The target was the bacterial putative sugar phosphate isomerase ywlF: MTEMTVVIGSDHAGFAMKEQICRYLQEKGYTVEDVGCQGTASCDYPDFALAVGEKIRSGQCRWGILICGSGVGMAIAVNKVPGVRAANVFDPAIAALAREHNDANVLTLGARFLSLAQACQIVEKFITTAFAGDRHARRVQKIAEIEQKFC

The starting design was an 80-residue minibinder: GNRKKLIDFLADTAANRGIDPKDAQELMEDLINTFSFDTEEARQKARAWLTKKLREYGVSEREIKFILEDVAFFVDFYLN

In silico complex, binder last:
Amino acid sequence: MTEMTVVIGSDHAGFAMKEQICRYLQEKGYTVEDVGCQGTASCDYPDFALAVGEKIRSGQCRWGILICGSGVGMAIAVNKVPGVRAANVFDPAIAALAREHNDANVLTLGARFLSLAQACQIVEKFITTAFAGDRHARRVQKIAEIEQKFC
Amino acid sequence: GNRKKLIDFLADTAANRGIDPKDAQELMEDLINTFSFDTEEARQKARAWLTKKLREYGVSEREIKFILEDVAFFVDFYLN
Repeated sequence: MTEMTVVIGSDHAGFAMKEQICRYLQEKGYTVEDVGCQGTASCDYPDFALAVGEKIRSGQCRWGILICGSGVGMAIAVNKVPGVRAANVFDPAIAALAREHNDANVLTLGARFLSLAQACQIVEKFITTAFAGDRHARRVQKIAEIEQKFC
Repeated sequence: GNRKKLIDFLADTAANRGIDPKDAQELMEDLINTFSFDTEEARQKARAWLTKKLREYGVSEREIKFILEDVAFFVDFYLN
């Protein structure tokens, strides 16, 4: 049940792509929570990064997706939320590595630089790729230790 | 059905890239109802036709590339 739960957010630049990704994921059987934004009027991307990050940190949703013009600002903002490991991804192969090696739990996408098809392929690869564990688990723990050092 | 979902998705992707929504709907209906996607040759004919139409709407070559990628992907997703 929780493996099929996605929280998604965007700013105005990512709004259209967010709406279409929601429909795509729902068609594939995912439960999708859309935290906004609600339209194309200018809005502040960190507000939606926070909303997604809170749902991931609390365990209410398994996967986070954040979309803005480049995806970079979303990654910067949501990575401030303890427990979030966000990857800004433009290639499905990198989505797989973010999962396999980094146990990423939030994906950020740049709407200005991806087709909807590319975004859906990245999302699917991200959600369906398992964390590899082993030596990668140790490295992920060191990321958590960095985070704790500055709390 | 799946054909209508396909047309709706493709129309949305074209509209999001600057084509009037009604025109986008009609364009994608014509595409999906006129062309076969069963062989690479058929796909190339559909791609060439759509490229010409998008140029007539003034769509940039970059945006045309994205729309063509969406067509290829979502035809496979919804019709195969």

The site had two parts. Binder helix 1 lay against target A16, Q20, R23 and E27. Binder helix 4 followed the target loop from R112 to S115 and the helix beginning at L116, and extended to target Y24, E27 and K28. All structures and binding effects here were computed, not measured, and may be mistaken. Each candidate was built from and compared with the incumbent, the best design up to that point.

## Candidate 1: A11S and E63D

Introduced into the binder, A11S and E63D improved the predicted affinity. Neither position, in helices 1 and 4 respectively, held a steady target contact before or after, so the contacts did not explain the gain. Both edits were carried forward.

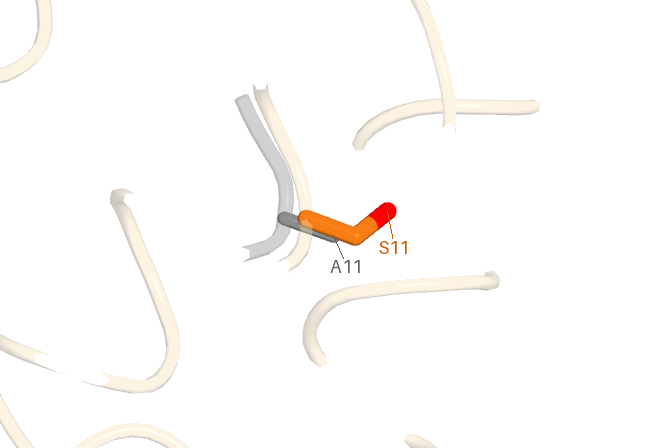
Binder edit A11S, with no target residue near enough to draw; close-ups show old side chains in gray, new ones in orange and target residues in blue. Dashes in these pictures mark polar contacts in a single prediction; a bond that most other predictions lack is treated as absent in the text.

## Candidate 2: K5R, R62P and D70P

Given K5R, R62P and D70P, expected binding fell sharply, and the binder could not be placed reliably. Binder K5 had formed a salt bridge with target E27, while R62 had hydrogen-bonded to the backbone of target R112, and D70 to that of target L116 and A117. Proline side chains cannot make such bonds, and two prolines probably also distorted helix 4. The edits were dropped.

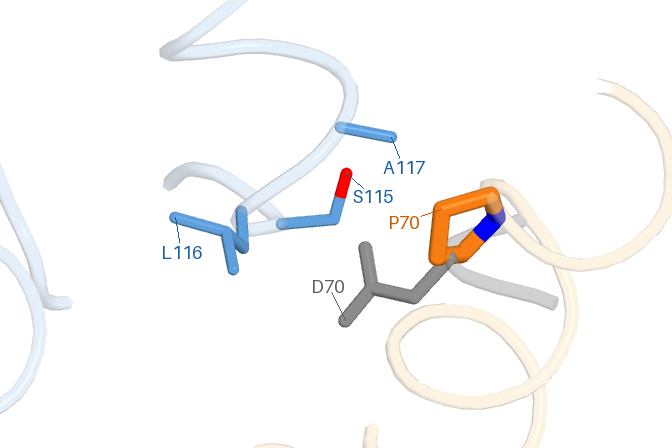
Binder edit D70P, laid onto the earlier pose, with target S115, L116 and A117.

## Candidate 3: G1S, R62K and F66W

With G1S, R62K and F66W, the binder was predicted to grip the target better. Binder F66 had rested against target L114 and S115, and W66 also reached F113. Binder E69 gained a hydrogen bond to target Q118, K62 lacked the arginine's bond to target R112, and position 1 stayed out of contact. Broader coverage of the loop may have helped, but no edit was tested alone. All three entered the incumbent.

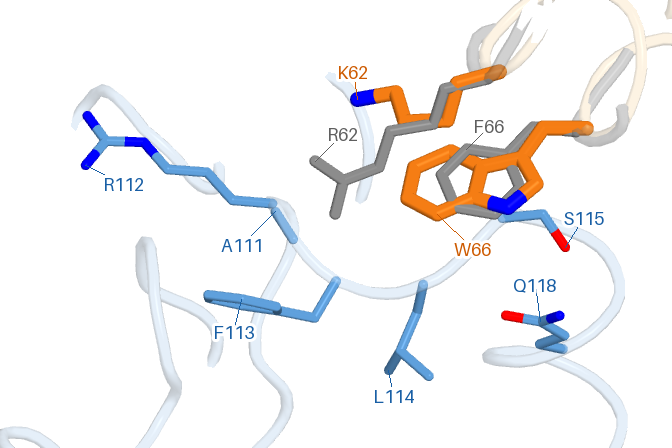
Binder edits F66W and R62K beside target A111 through S115 and Q118.

## Candidate 4: N16S, E69M and F74I

Judged against the incumbent, N16S, E69M and F74I greatly diminished modelled binding and left the pose uncertain. Binder N16 had hydrogen-bonded to target Q20, and E69 to target S115 and Q118, while F74 had nestled against target Y24, L116 and C120. Serine's shorter reach, methionine's lack of a carboxylate or the missing ring could each have contributed. The incumbent stood.

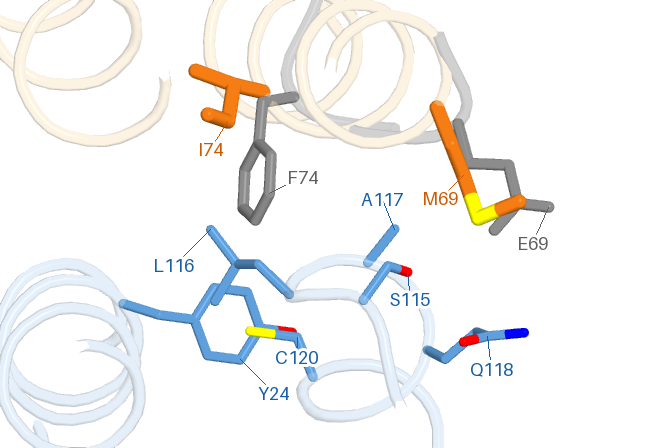
Binder edits E69M and F74I with target Y24, S115 through Q118 and C120.

## Candidate 5: F9Y, F73Y and F77H

F9Y, F73Y and F77H were evaluated together, and the prediction was strongly unfavorable, with no dependable binding geometry. Binder F9 had touched target Q20, R23 and L116; F73, target Y24, A117, C120 and Q121; and F77, target Y24, E27 and K28. Each replacement added polar atoms, which may have been costly to bury. None was kept.

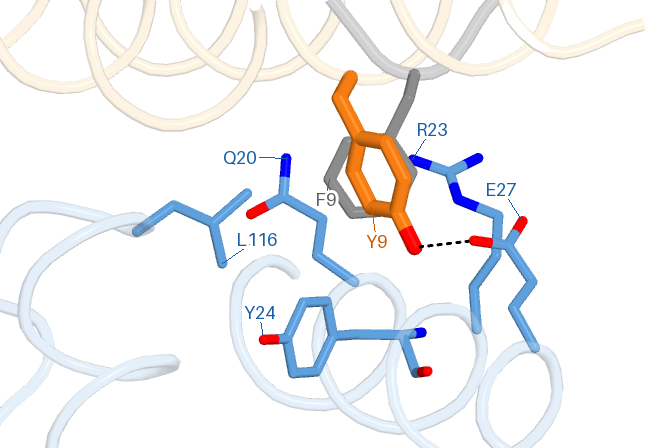
Binder edit F9Y among target Q20, R23, Y24, E27 and L116.

## Candidate 6: E26K and W66F

Placed in the binder, E26K and W66F roughly conserved the predicted affinity. Position 26, in helix 2, had no steady target contact, and F66 covered target F113, L114 and S115 as tryptophan had. Binder K62 gained a bond to the backbone of target R112, perhaps offsetting the contacts lost from E69 to target Q118 and from F74 to target C120. The incumbent was retained.

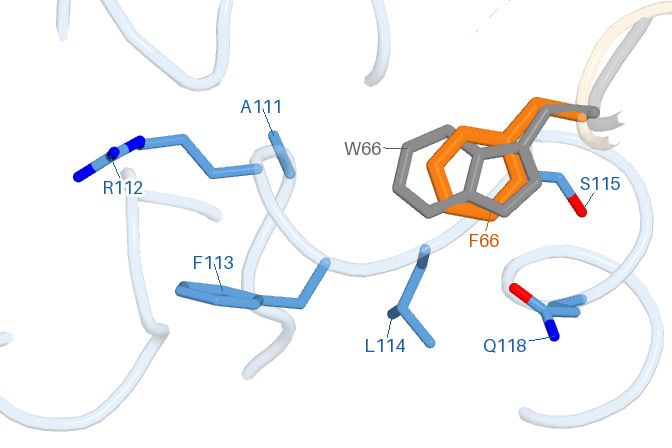
Binder edit W66F against target A111 through S115 and Q118.

## Candidate 7: F73Y and F74W

Given F73Y and F74W, binding was expected to be far weaker, and no trustworthy complex emerged. These neighboring rings on helix 4 had shared target Y24 and C120. An added hydroxyl or a bulkier ring may have crowded that patch, though their effects could not be separated. Both edits were discarded.

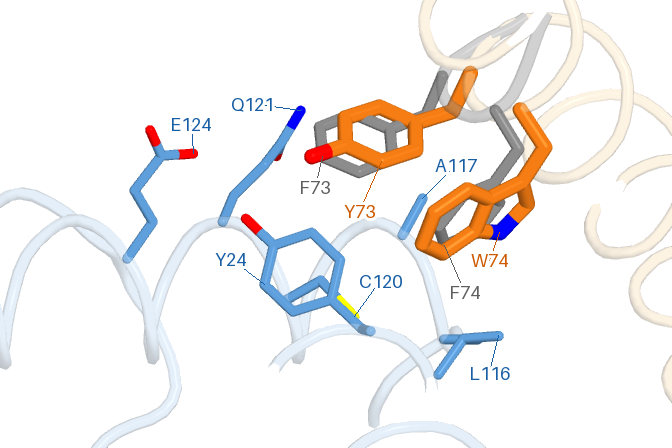
Binder edits F73Y and F74W with target Y24, L116, A117, C120, Q121 and E124.

## Candidate 8: T13V

With T13V, the modelled grip was about the same. In the incumbent, T13 on helix 1 hydrogen-bonded to target Q20. Valine, similar in shape but without the hydroxyl, only grazed target Q20 and L116, which suggested that the bond added little net benefit. T13 stayed.

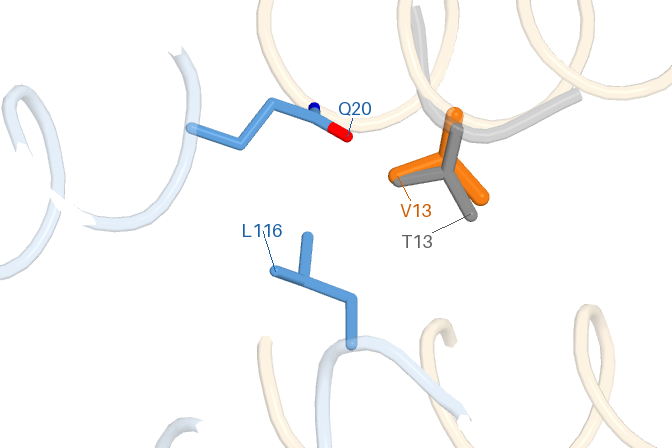
Binder edit T13V near target Q20 and L116.

## Candidate 9: W66Y and Y78N

Relative to the incumbent, W66Y and Y78N conferred much poorer predicted binding, with the binder's placement unresolved. Binder W66 had covered target F113 through S115, and Y78 had leaned on target E27. A tyrosine hydroxyl may have suited the loop badly, or asparagine, small and a poor helix former, may have weakened the end of helix 4. Neither was adopted.

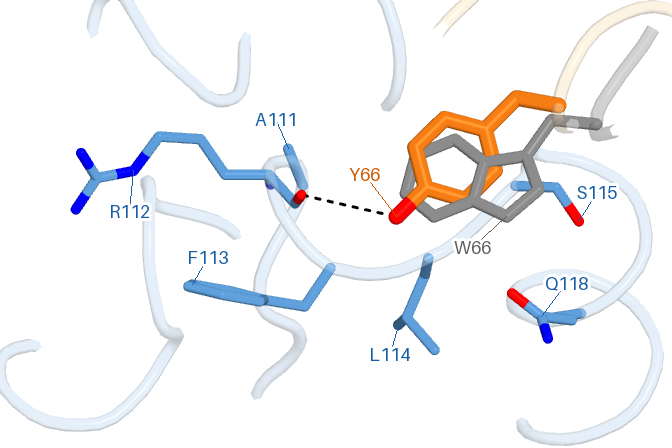
Binder edit W66Y beside target A111 through S115 and Q118.

## Candidate 10: K5R, F9I and T13F

When K5R, F9I and T13F were assessed, the computed verdict was strongly unfavorable. Binder R5 preserved the salt bridge to target E27, but I9 touched only target Q20, losing the backbone hydrogen bond there and the packing against R23 and L116. Binder F13 spread over target A16, M17, Q20 and L116, while positions 13 and 16 lost their hydrogen bonds to Q20. The new packing apparently failed to repay these losses, and the incumbent remained.

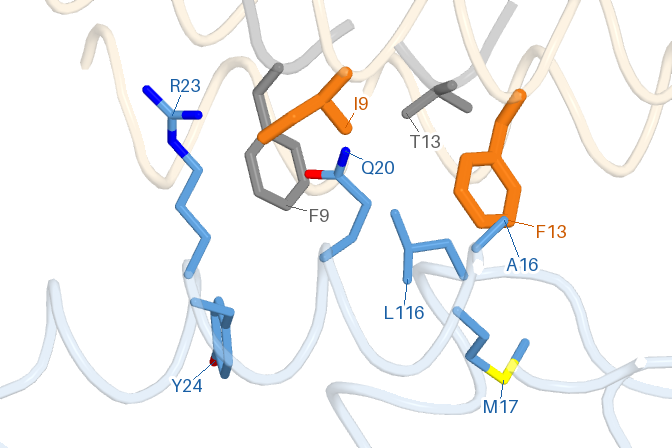
Binder edits F9I and T13F with target A16, M17, Q20, R23, Y24 and L116.

## Candidate 11: R17K, F74L and F77L

Built into the binder, R17K, F74L and F77L severely compromised the predicted affinity. Binder L74 kept only target L116, L77 traded target K28 for R23, and K17 lacked the arginine's faint contact with the target loop. The binder shifted, gaining some contacts but breaking the K5 salt bridge to target E27 and the F9 backbone bond to target Q20. The smaller leucines may have been unable to hold helix 4 in place. The edits were set aside.

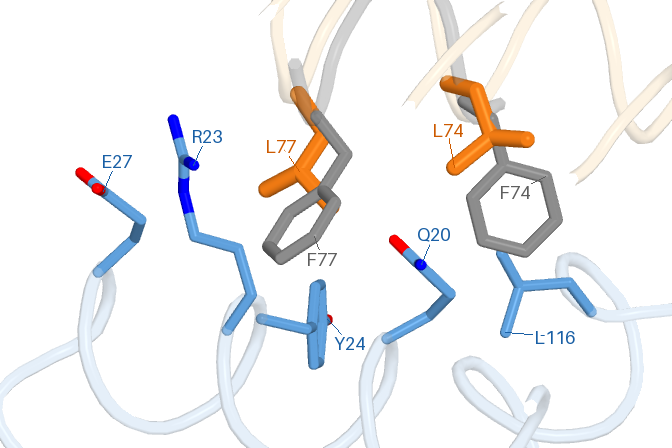
Binder edits F77L and F74L, with the old binder laid onto the new pose, near target Q20, R23, Y24, E27 and L116.

## Candidate 12: F9Y and N16E

Given F9Y and N16E, expected binding was greatly diminished. Binder Y9 kept the old packing and hydrogen-bonded to the backbone of target Q20 and Y24. However, positions 13 and 16 lost their bonds to target Q20, and F74 lost touch with target C120. Glutamate adds a charge and lacks asparagine's hydrogen-bond donor, a plausible cause, although tyrosine could have shared the blame. The incumbent held.

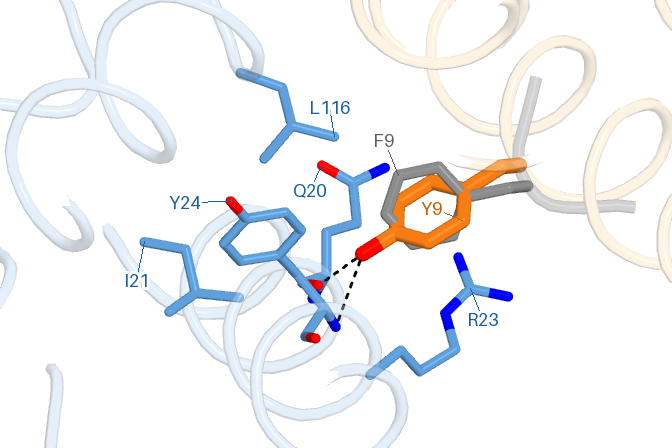
Binder edit F9Y with target Q20, I21, R23, Y24 and L116.

## Candidate 13: K5R, E69D and F74L

With K5R, E69D and F74L, the binder was predicted to grip far worse, and its orientation became unclear. Arginine preserved the charge that had paired with target E27, but aspartate may have fallen short of target S115 and Q118, and leucine may have underfilled the space by target Y24, L116 and C120. Though chemically conservative, the combination was rejected.

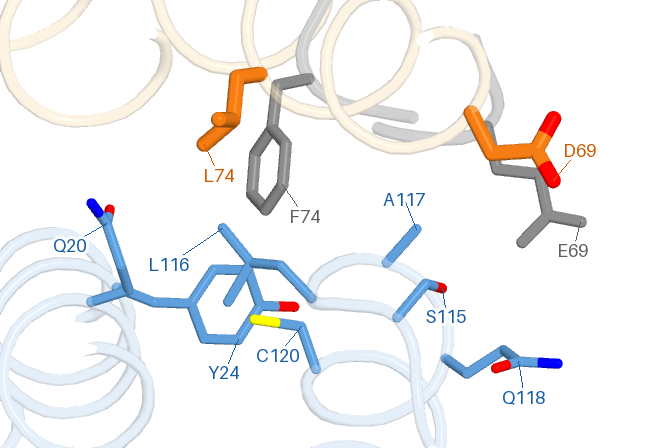
Binder edits F74L and E69D with target Q20, Y24, S115 through Q118 and C120.

## Candidate 14: F9M

Judged against the incumbent, F9M conferred improved predicted binding. Binder M9 kept the backbone hydrogen bond to target Q20 and lay against Q20 and R23, but no longer L116. Binder F74 also lost contact with target Y24 and C120. Flexible methionine may have fitted more comfortably than a rigid ring, though the contacts alone did not explain the gain. F9M was carried forward.

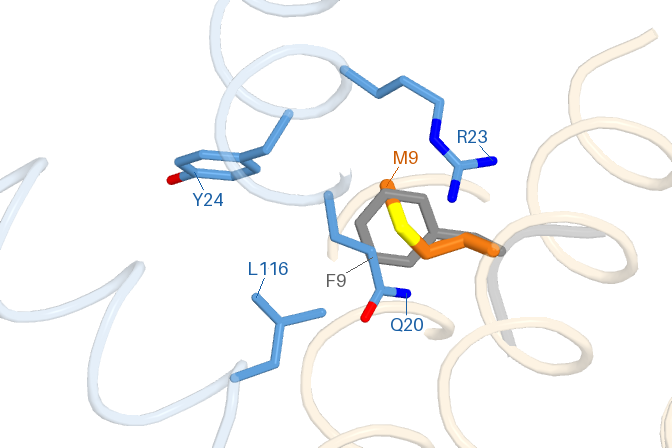
Binder edit F9M among target Q20, R23, Y24 and L116.

## Candidate 15: A15K, T39N and W66F

A15K, T39N and W66F were evaluated, and the prediction was neutral. Position 15 in helix 1 and position 39 in a loop made no lasting target contact, and F66 again covered target F113 through S115. Binder R17 and K62 gained bonds to the backbone of that target loop, and D12 met target Q20, without evident net benefit. The incumbent was unchanged.

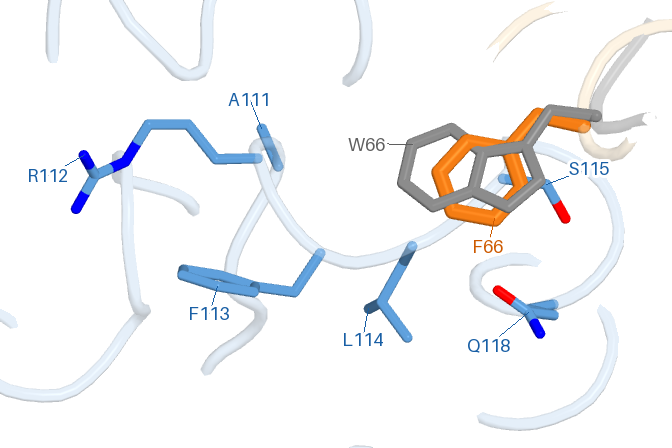
Binder edit W66F alongside target A111 through S115 and Q118.

## Candidate 16: K4E, W66F and E69Q

Introduced together, K4E, W66F and E69Q left the computed affinity about level. Position 4 stayed out of contact, F66 preserved the loop packing, and K62 bonded to the backbone of target R112. Binder Q69 kept the hydrogen bond to target S115 but not Q118, suggesting that neither the charge nor the Q118 bond was essential. The edits were not taken up.

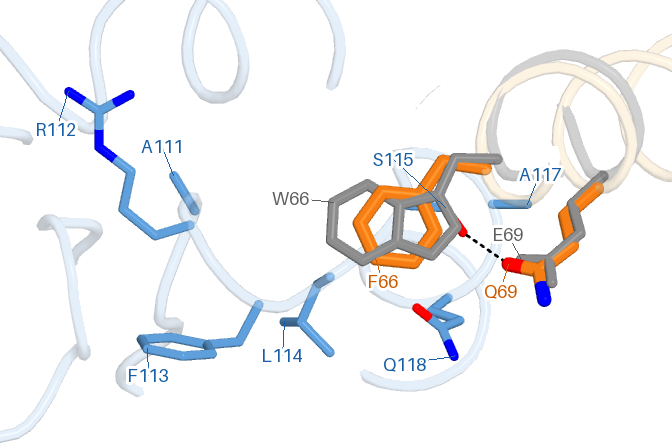
Binder edits W66F and E69Q with target A111 through S115, A117 and Q118.

## Candidate 17: W66L and E69Y

Given W66L and E69Y, expected binding dropped steeply. Binder L66 reached only target S115, while Y69 left S115 for target A117, Q118 and Q121, hydrogen-bonding to the last. Some contacts formed elsewhere, but binder M9 lost its bond to target Q20 and its contact with R23. Uncovering target F113 and L114 may have cost more than the new contacts returned. The incumbent stayed.

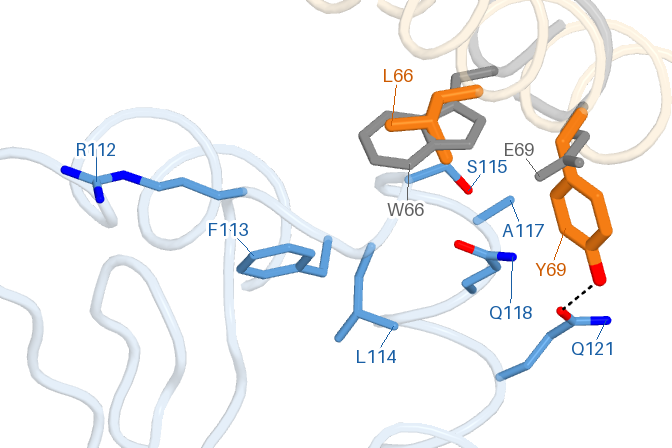
Binder edits W66L and E69Y with target R112 through S115, A117, Q118 and Q121.

## The resulting design

Candidate 14 was the best overall: SNRKKLIDMLSDTAANRGIDPKDAQELMEDLINTFSFDTEEARQKARAWLTKKLREYGVSEKDIKWILEDVAFFVDFYLN

It carried G1S, F9M, A11S, R62K, E63D and F66W, and was predicted to bind far better than the starting design.

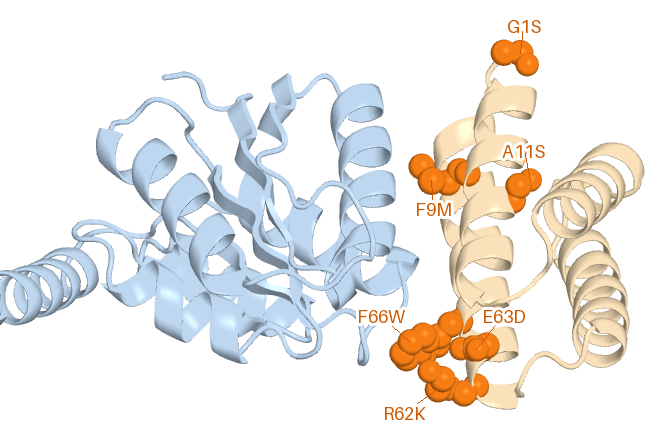
The final complex, with the target in pale blue, the binder in pale orange and side chains that differ from the start as orange spheres.

On binder helix 4, the predictions favored aromatic packing: tryptophan or phenylalanine at 66 over target F113 through S115, phenylalanines at 73, 74 and 77 across the patch around target Y24 and L116, and Y78 against target E27. Among these sat polar anchors, with D70 accepting hydrogen bonds from the backbone of target L116 and A117, and glutamate or glutamine at 69 reaching target S115.

On helix 1, they favored methionine at 9, the only improvement traced to a single edit. It was accompanied by salt bridges from binder K5 and D12 to target E27 and R23, and by the neutral amide of N16 bonded to target Q20. Position 13 tolerated either threonine or valine.

The predictions disfavored combinations that put proline in helix 4, leucine or tyrosine at 66, isoleucine or tyrosine at 9, or aspartate, methionine or tyrosine at 69. They likewise disfavored every candidate that replaced binder K5, N16, F73, F74, F77 or Y78. Each of those losses involved several edits, so the case for avoiding the combinations was firmer than the case against any one side chain.